Scientist: The target is prepilin peptidase dependent protein B from Alteromonadaceae: MACALSGLLISIVASYAAKSHVALSSLQHATSLEEDMRALKSTISQQLGRAGFIEEANILSPFIALSSGHSPASNVALGERSTEPSNSCITFAYDKNKDGAISQSQGELFGFRLNNKAIEYRVNGNTCEQGGWFDLTDPETLSVTQFSANRIHKGSWGSAYEIKISLQSIIDTEVQSHESFIVEVPNDG

The starting antibody Fv, numbered sequentially along each chain, is: VH: EVQLVQSGAEVKKPGSSVKVSCKASGGIDENTFISWVRQAPGQGLEWMGGILPIMDRANYAQKFQGRVTITADESTSTAYMELSSLRSEDTAVYYCARLSLRPDEGISWGQGTLVTVSS VL: NFMLTQPHSVSESPGKTVTISCTRSSGSIGNNDIYWYQQRPGSAPTTVIYRNNNRPSGVPDRFSGSIDSSSNSASLTISGLKTEDEADYYCQSLRFSSTPNVFGGGTKLTVL

Structure prediction before any mutation:
């Protein structure tokens, strides 16, 4: 009688501890995924929002800017890697070091793309099809199930883009996040 | 050309903490990845963790999760690695490594910092 | 988690070509970028190959890197071997945003 009651109590406590561990683990994965989403939204908004910026106090002559490998596409461009959905790559440029010119050699040709369930970033001006992009997300722990960019407005005072991101934890597939947000680009004419 | 200068050697007791600094002459900005690697005597290289400021995120090897903290101070161009709850097995040379996302820049390595953990 | 396996040692004569392999145990070798480091005794590592097949400034073009998806491996090839190439060589699977970032066990290259 006493041994049977002790065994039952131990089993009840063990079952409760196991369920609490599973719930805590799922919350930790959800928190980590939302931190990644927040970082992606902040990073994309900050970088894309600067597109077309050139520091006027330090503008070099147009001749010098062209000769230093300046990309002709200071405007925002949409595309994709051929194996990915349409509008899953967005490229742009801005004068990050504020020397008055946009320069490939100084790493001022930026972009974000979907590639093989990861969001990637470049500073080197490579095309949406080329390699040389850096993963911002880890496809072994986090699957990017959607990344798209669409221009929703273009006018004389700038443009606006709608960015959609969907993330799923590979470790806990029930943990997902879906976000849609707008990035205003005042220097995109 | 990019030089990474690390803080000097340290002798520590088990259970204490160590904080190693790494100053990068090429600077640390949002497009810079700083990695920390250690090498125990007679052993190979072991990745501990790294920081990518553009994502405002540090990542750690599972082995060190909970004991290591990696930070960077852009204003002083200095990265830090703090390892707590030191054990004798943590005796090693600790290296920092810097990679810029800019074209034509590879990885630069610091000179290494010997941390000795003994009682 | 995965491992990168390198031969413990390789040797070859001056002027010849050596290839050091780096085989990934699980998942694709192409999931991360591969870096190769040279380390002489008592010294910090130096980078000889970054991002699979790129050479830093100052590294001779006789150093080359490659990826072989069919064997799930990366390779460092050193042609025109010189006695100064004698060192330990490490591969690393690296991704900025994530873990695992993994080193191979290292390969001692002897030039005889």
């Amino acid at each position: 009688m006493a041994c049977a009651l002790s065994g039952l109590l131990i089993s009840i406590v063990a079952s409760y501890a196991a369920k609490s561990h599973v719930a805590l683990s799922s919350l930790q994965h959800a928190t980590s995924l939302e931190e990644d989403m927040r970082a992606l939204k902040s990073t994309i908004s900050q970088q894309l929002g600067r597109a077309g910026f050139i520091e006027e106090a330090n503008i070099l002559s147009p001749f010098i800017a062209l000769s230093s490998g300046h990309s002709p596409a200071s405007n925002v461009a949409l595309g994709e890697r051929s194996t990915e959905p349409s509008n899953s790559c967005i490229t742009f440029a801005y004068d990050k070091n504020k020397d008055g010119a946009i320069s490939q050699s100084q790493g001022e040709l930026f972009g974000f793309r979907l590639n093989n369930k990861a969001i990637e970033y470049r500073v080197n001006g490579n095309t949406c099809e080329q390699g040389g992009w850096f993963d911002l997300t880890d496809p072994e722990t986090l699957s990017v199930t959607q990344f798209s960019a669409n221009r929703i407005h273009k006018g004389s005072w700038g443009s606006a883009y709608e960015i959609k991101i969907s993330l799923q934890s590979i470790i806990d597939t029930e943990v997902q996040s879906h976000e849609s947000f707008i990035v205003e680009v005042p220097n995109d004419g | 050309e990019v030089q990474l200068v690390q803080s000097g050697a340290e002798v520590k007791k088990p259970g204490s903490s160590v904080k190693v600094s790494c100053k990068a002459s090429g600077g640390i900005d949002e497009n810079t990845f700083i990695s920390w690697v250690r090498q125990a005597p007679g052993q190979g290289l072991e990745w501990m963790g790294g920081i990518l400021p553009i994502m405002d995120r540090a990542n750690y090897a599972q082995k060190f999760q909970g004991r290591v903290t990696i930070t960077a101070d852009e204003s002083t161009s200095t990265a830090y690695m703090e390892l707590s709850s030191l054990r004798s097995e943590d005796t090693a040379v600790y290296y920092c490594a810097r990679l810029s996302l800019r074209p034509d820049e590879g990885i630069s390595w610091g000179q290494g910092t010997l941390v000795t953990v003994s009682s | 988690n995965f491992m990168l396996t390198q031969p413990h040692s390789v040797s070859e004569s001056p002027g010849k070509t050596v290839t050091i392999s780096c085989t990934r145990s699980s998942g694709s070798i192409g999931n991360n970028d591969i870096y190769w480091y040279q380390q002489r005794p008592g010294s910090a590592p130096t980078t000889v190959i970054y991002r699979n097949n790129n050479r830093p400034s100052g590294v001779p073009d006789r150093f080359s890197g490659s990826i072989d998806s069919s064997s799930n491996s990366a390779s460092l090839t050193i042609s025109g071997l010189k006695t100064e190439d004698e060192a330990d060589y490490y591969c690393q699977s690296l991704r900025f945003s994530s873990t695992p970032n993994v080193f191979g066990g290292g390969t001692k290259l002897t030039v005889l």

Colleague: All structures and outcomes here come from computed predictions of the interface, and none is confirmed by experiment.

Scientist: The first trial is light N32R, where the asparagine only grazes target E140. What happens?

Colleague: The swap is predicted to boost binding, and this design becomes the reference. The arginine forms salt bridges with target D138 and E140, so a long, positive side chain plausibly suits this acidic loop.

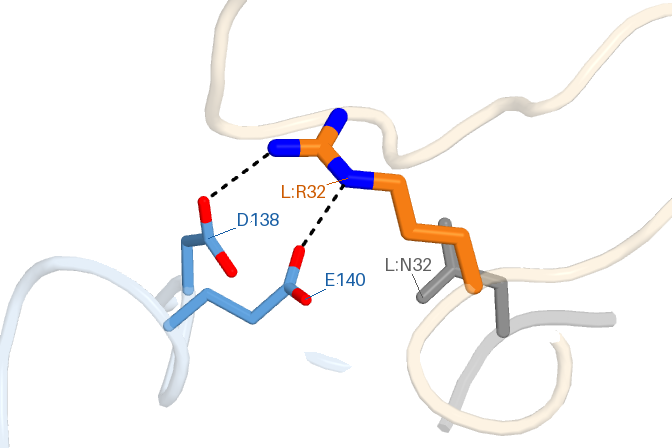
Light N32R is shown with target D138 and E140, with the old side chain gray, the new one orange and target residues blue. Here and below, any dashes link polar atoms that lie close in one sampled model; some don't hold up in repeat predictions, and the text doesn't count them.

Scientist: Light F96, in CDR-L3, rests against target F134. What does F96T do?

Colleague: It is predicted to be tolerated, with no gain, so the reference stays. Threonine only brushes target F134 and D135, which suggests the aromatic ring is dispensable.

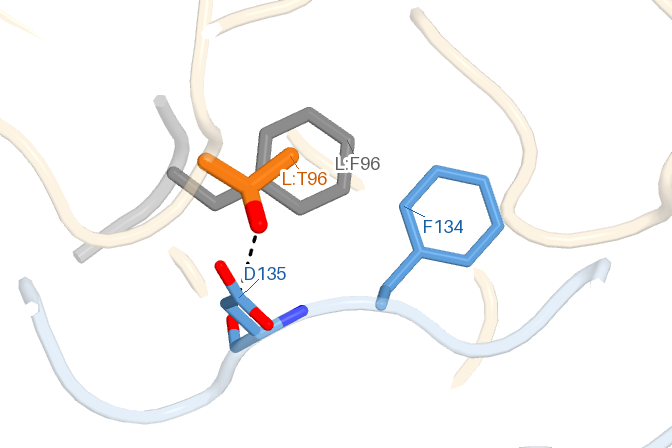
Light F96T is shown with target F134 and D135.

Scientist: Heavy I54, in CDR-H2, lies against target T43, Q47 and Y121, with a backbone hydrogen bond to T43. How about I54L?

Colleague: The modelled interface improves greatly, and the swap is kept. Leucine has the same partners and the same hydrogen bond, so the contacts don't explain the gain. Branching farther from the backbone may simply fit better.

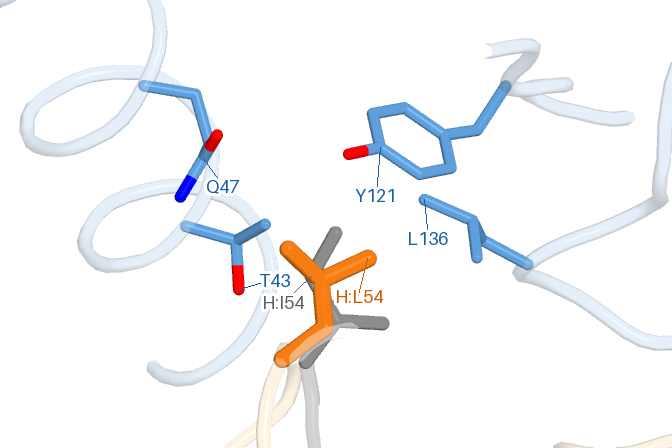
Heavy I54L is shown with target T43, Q47, Y121 and L136.

Scientist: Light R51, in CDR-L2, hydrogen-bonds to the backbone of target W133 and leans on F134. What follows from R51G?

Colleague: That design is a poorer predicted binder, so arginine stays. Glycine makes no lasting contact, and light R95 also loses its packing against target D135. The arginine probably helps seat this part of the light chain.

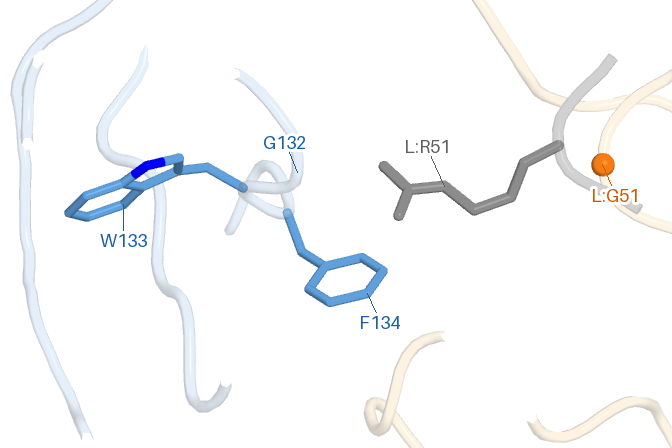
Light R51G is shown with target G132, W133 and F134.

Scientist: Heavy D56, in CDR-H2, has no consistent partner on the target. And D56R?

Colleague: It is about level by the score and isn't adopted. The arginine hydrogen-bonds to target Q46, and light S97 gains a bond to the backbone of target T137. Such bonds may only repay the cost of displacing water.

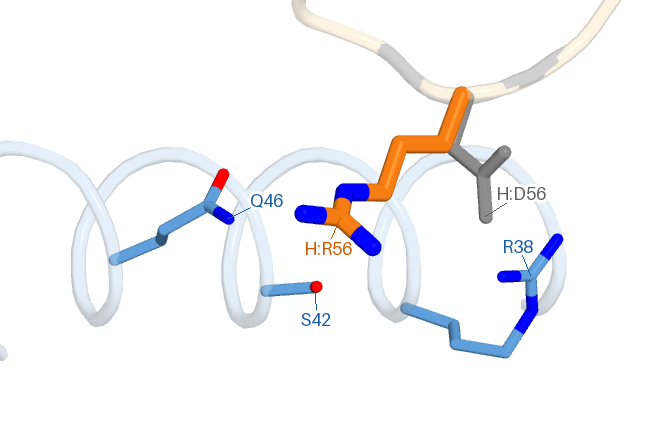
Heavy D56R is shown with target R38, S42 and Q46.

Scientist: Heavy R102, in CDR-H3, sits against target Q106 and G107. How does R102S fare?

Colleague: Predicted binding hardly moves, and the reference stands. Serine touches target V123 instead, so either that compensates or the original contacts contribute little.

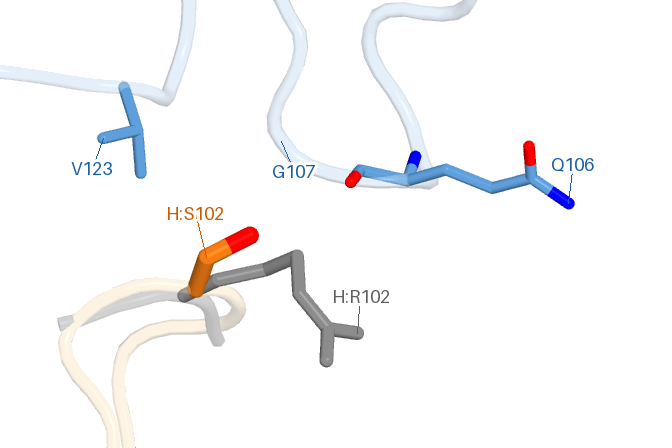
Heavy R102S is shown with target Q106, G107 and V123.

Scientist: Back to light F96 and its contact with target F134. What about F96I?

Colleague: This is superior by the score and joins the reference. Isoleucine also meets target F134, and a compact, branched hydrophobe may nestle against that ring better than a second ring does.

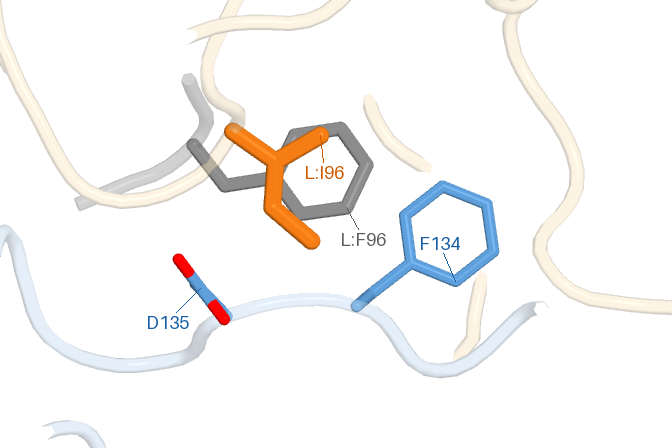
Light F96I is shown with target F134 and D135.

Scientist: Heavy L54 now touches target T43, Q47, Y121 and L136, keeping its backbone bond to T43. What does L54H give?

Colleague: It is predicted to diminish binding sharply, so leucine remains. The antibody can't be placed reliably on the target, leaving no new contacts to interpret. A flat, polar ring presumably suits this partly hydrophobic site badly.

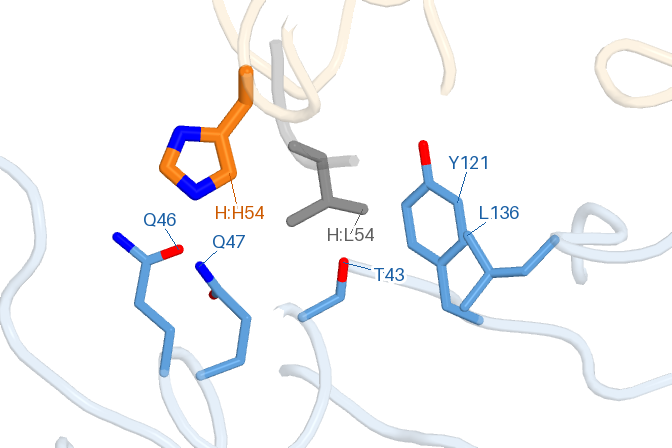
Heavy L54H is shown with target T43, Q46, Q47, Y121 and L136.

Scientist: Light R95, in CDR-L3, lies along target D135, D138 and P139, forming salt bridges with both aspartates. And R95G?

Colleague: The swap is predicted to be tolerated, though it isn't carried forward. Glycine holds no stable contact. Hydrogen bonds also disappear from light N31 to target E140, light S97 to the target D135 backbone, and light S98 to target D138, while light S97 gains one to the target L136 backbone. The contacts don't explain why so much can go at so little cost.

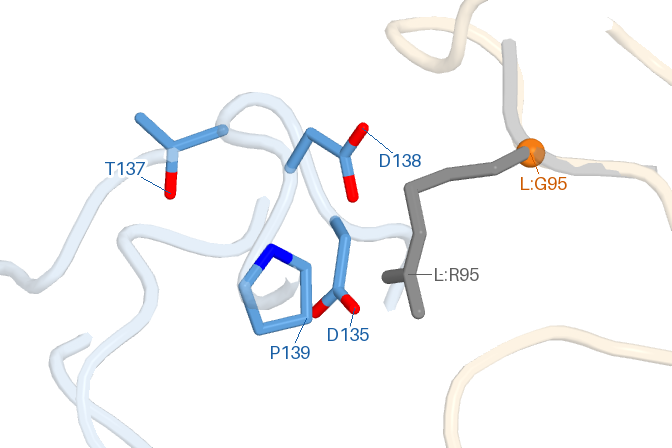
Light R95G is shown with target D135, T137, D138 and P139.

Scientist: Heavy L52, in CDR-H2, just skims target L136. What happens with L52F?

Colleague: The modelled interface is about as good as before, and the reference keeps leucine. Phenylalanine makes fuller contact with target L136, but extra bulk there apparently adds little.

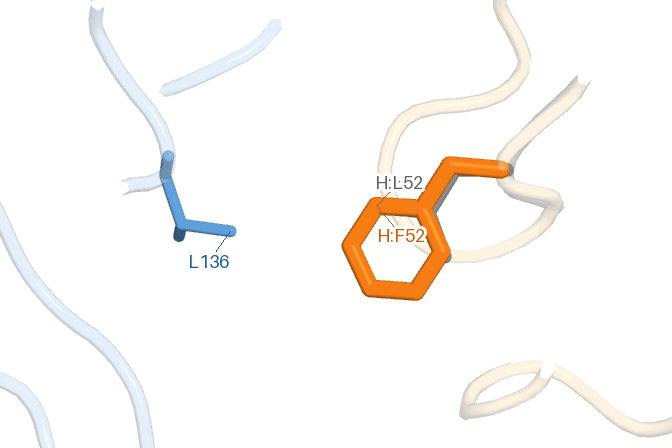
Heavy L52F is shown with target L136.

Scientist: Light S98, in CDR-L3, touches and hydrogen-bonds to target D138. How does the S98T trial go?

Colleague: It is neutral by the score, so serine stays. Threonine rests against target T137 and D138 without that hydrogen bond, while light S97 gains one to the backbone of target L136. These changes may cancel out.

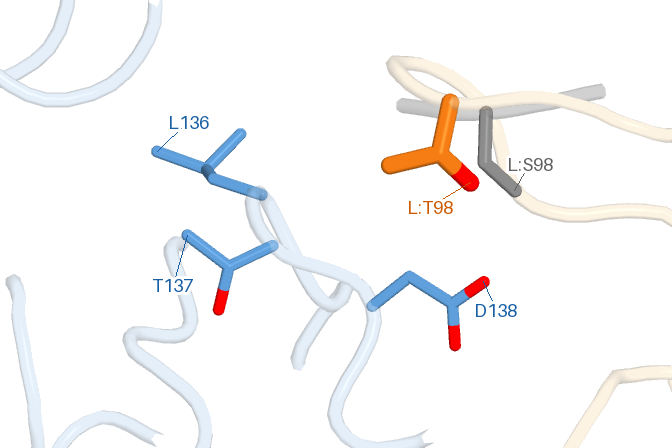
Light S98T is shown with target L136, T137 and D138.

Scientist: Light R95 still pairs with target D135 and D138 and touches P139. What about R95K?

Colleague: It gives a comparable predicted binder, leaving the reference unchanged. Lysine keeps both salt bridges but not the contact with target P139. Since glycine does about as well, the retained charge is unlikely to be the explanation.

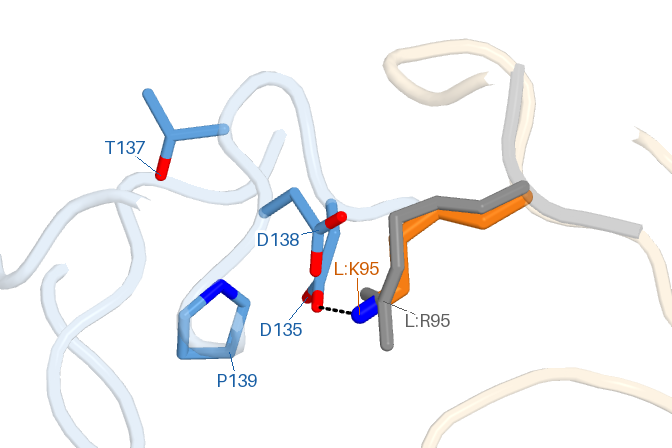
Light R95K is shown with target D135, T137, D138 and P139.

Scientist: Heavy L101, in CDR-H3, presses against target Y121 and F134. What does L101M do?

Colleague: Predicted binding is essentially unchanged, and leucine is retained. Methionine reaches the same two rings, so either hydrophobic side chain seems to serve.

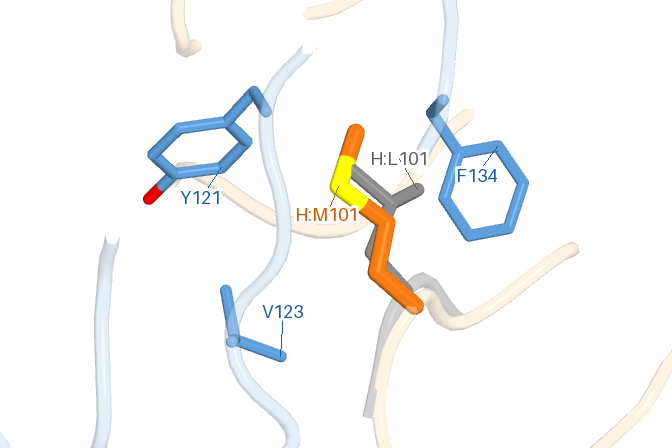
Heavy L101M is shown with target Y121, V123 and F134.

Scientist: Light R32, in CDR-L1, has salt bridges to target D138 and E140. What if R32N restores the starting residue?

Colleague: The reversal is predicted to be tolerated, although the reference keeps arginine. Asparagine has no persistent target contact, so the contacts don't explain the difference from the first trial. The bridges may matter less once heavy L54 and light I96 are present.

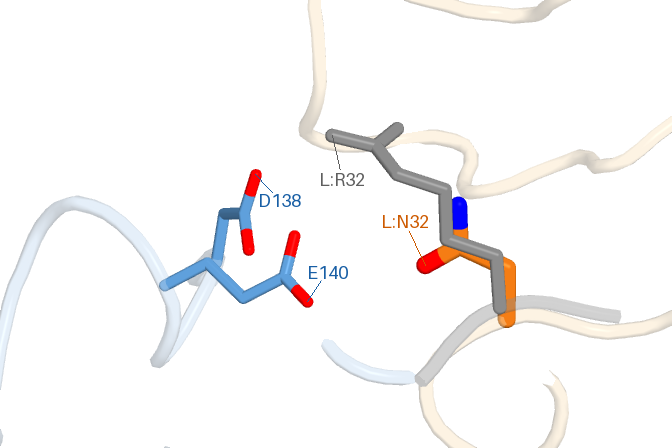
Light R32N is shown with target D138 and E140.

Scientist: Light I96 sits against target F134. How does I96N fare?

Colleague: The modelled interface deteriorates severely, and isoleucine stays. Asparagine still touches target F134, but light N31 loses its hydrogen bond and packing with target E140, and light R32 loses its bridge to target D138. An amide is probably a poor partner for the ring and may unsettle neighbouring loops. Threonine, though also polar, shares isoleucine's branching and offers a methyl group, which may be why it matches phenylalanine in the earlier trial.

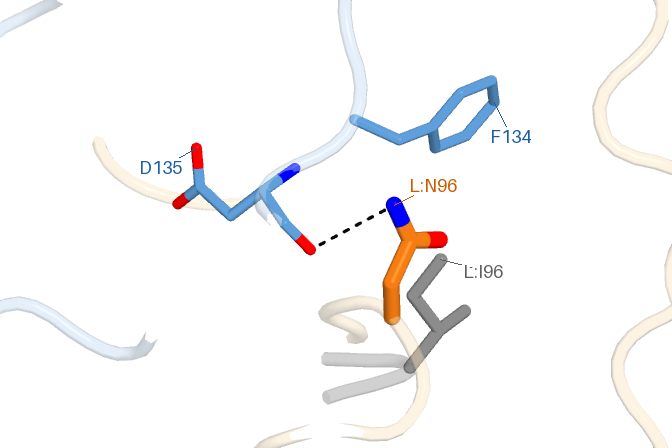
Light I96N is shown with target F134 and D135.

Scientist: Which design is best overall?

Colleague: Heavy I54L + light N32R + light F96I is a far better predicted binder than the start, with a confidently modelled interface. Its sequence is: VH: EVQLVQSGAEVKKPGSSVKVSCKASGGIDENTFISWVRQAPGQGLEWMGGILPLMDRANYAQKFQGRVTITADESTSTAYMELSSLRSEDTAVYYCARLSLRPDEGISWGQGTLVTVSS VL: NFMLTQPHSVSESPGKTVTISCTRSSGSIGNRDIYWYQQRPGSAPTTVIYRNNNRPSGVPDRFSGSIDSSSNSASLTISGLKTEDEADYYCQSLRISSTPNVFGGGTKLTVL

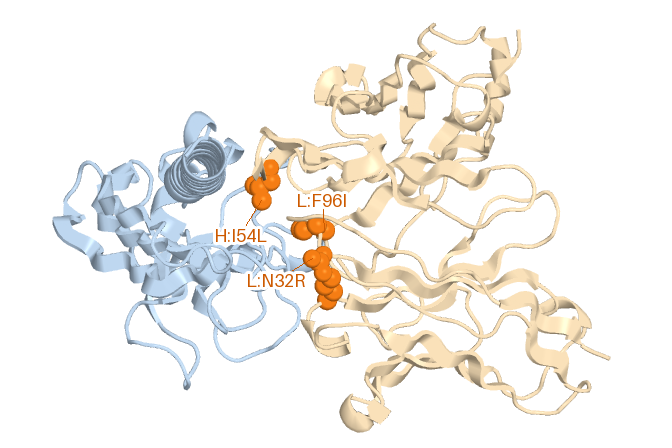
The whole final complex is shown with the target pale blue, the binder pale orange, and heavy I54L + light N32R + light F96I as orange spheres.

Scientist: So what does this target want from a binder?

Colleague: The predictions favor well-shaped aliphatic side chains at two places: leucine at heavy 54, between the target's T43 helix, Y121 and L136, and isoleucine at light 96, against target F134. They also favor keeping light R51, which meets that ring and the target backbone just before it. Arginine at light 32, facing target D138 and E140, is predicted to be advantageous in the starting design but looks optional later.

Around these, heavy M55 and L101 cover hydrophobic surface, heavy E30 pairs with target R50 and K96, and heavy R57 pairs with target D36. Of those four, only heavy 101 is varied, and it accepts methionine.

The predictions argue against histidine at heavy 54, asparagine at light 96 and glycine at light 51. The swaps tried at heavy 52, 56 and 102 and light 95 and 98 make little difference, suggesting that hydrophobic fit counts for more here than extra polar contacts.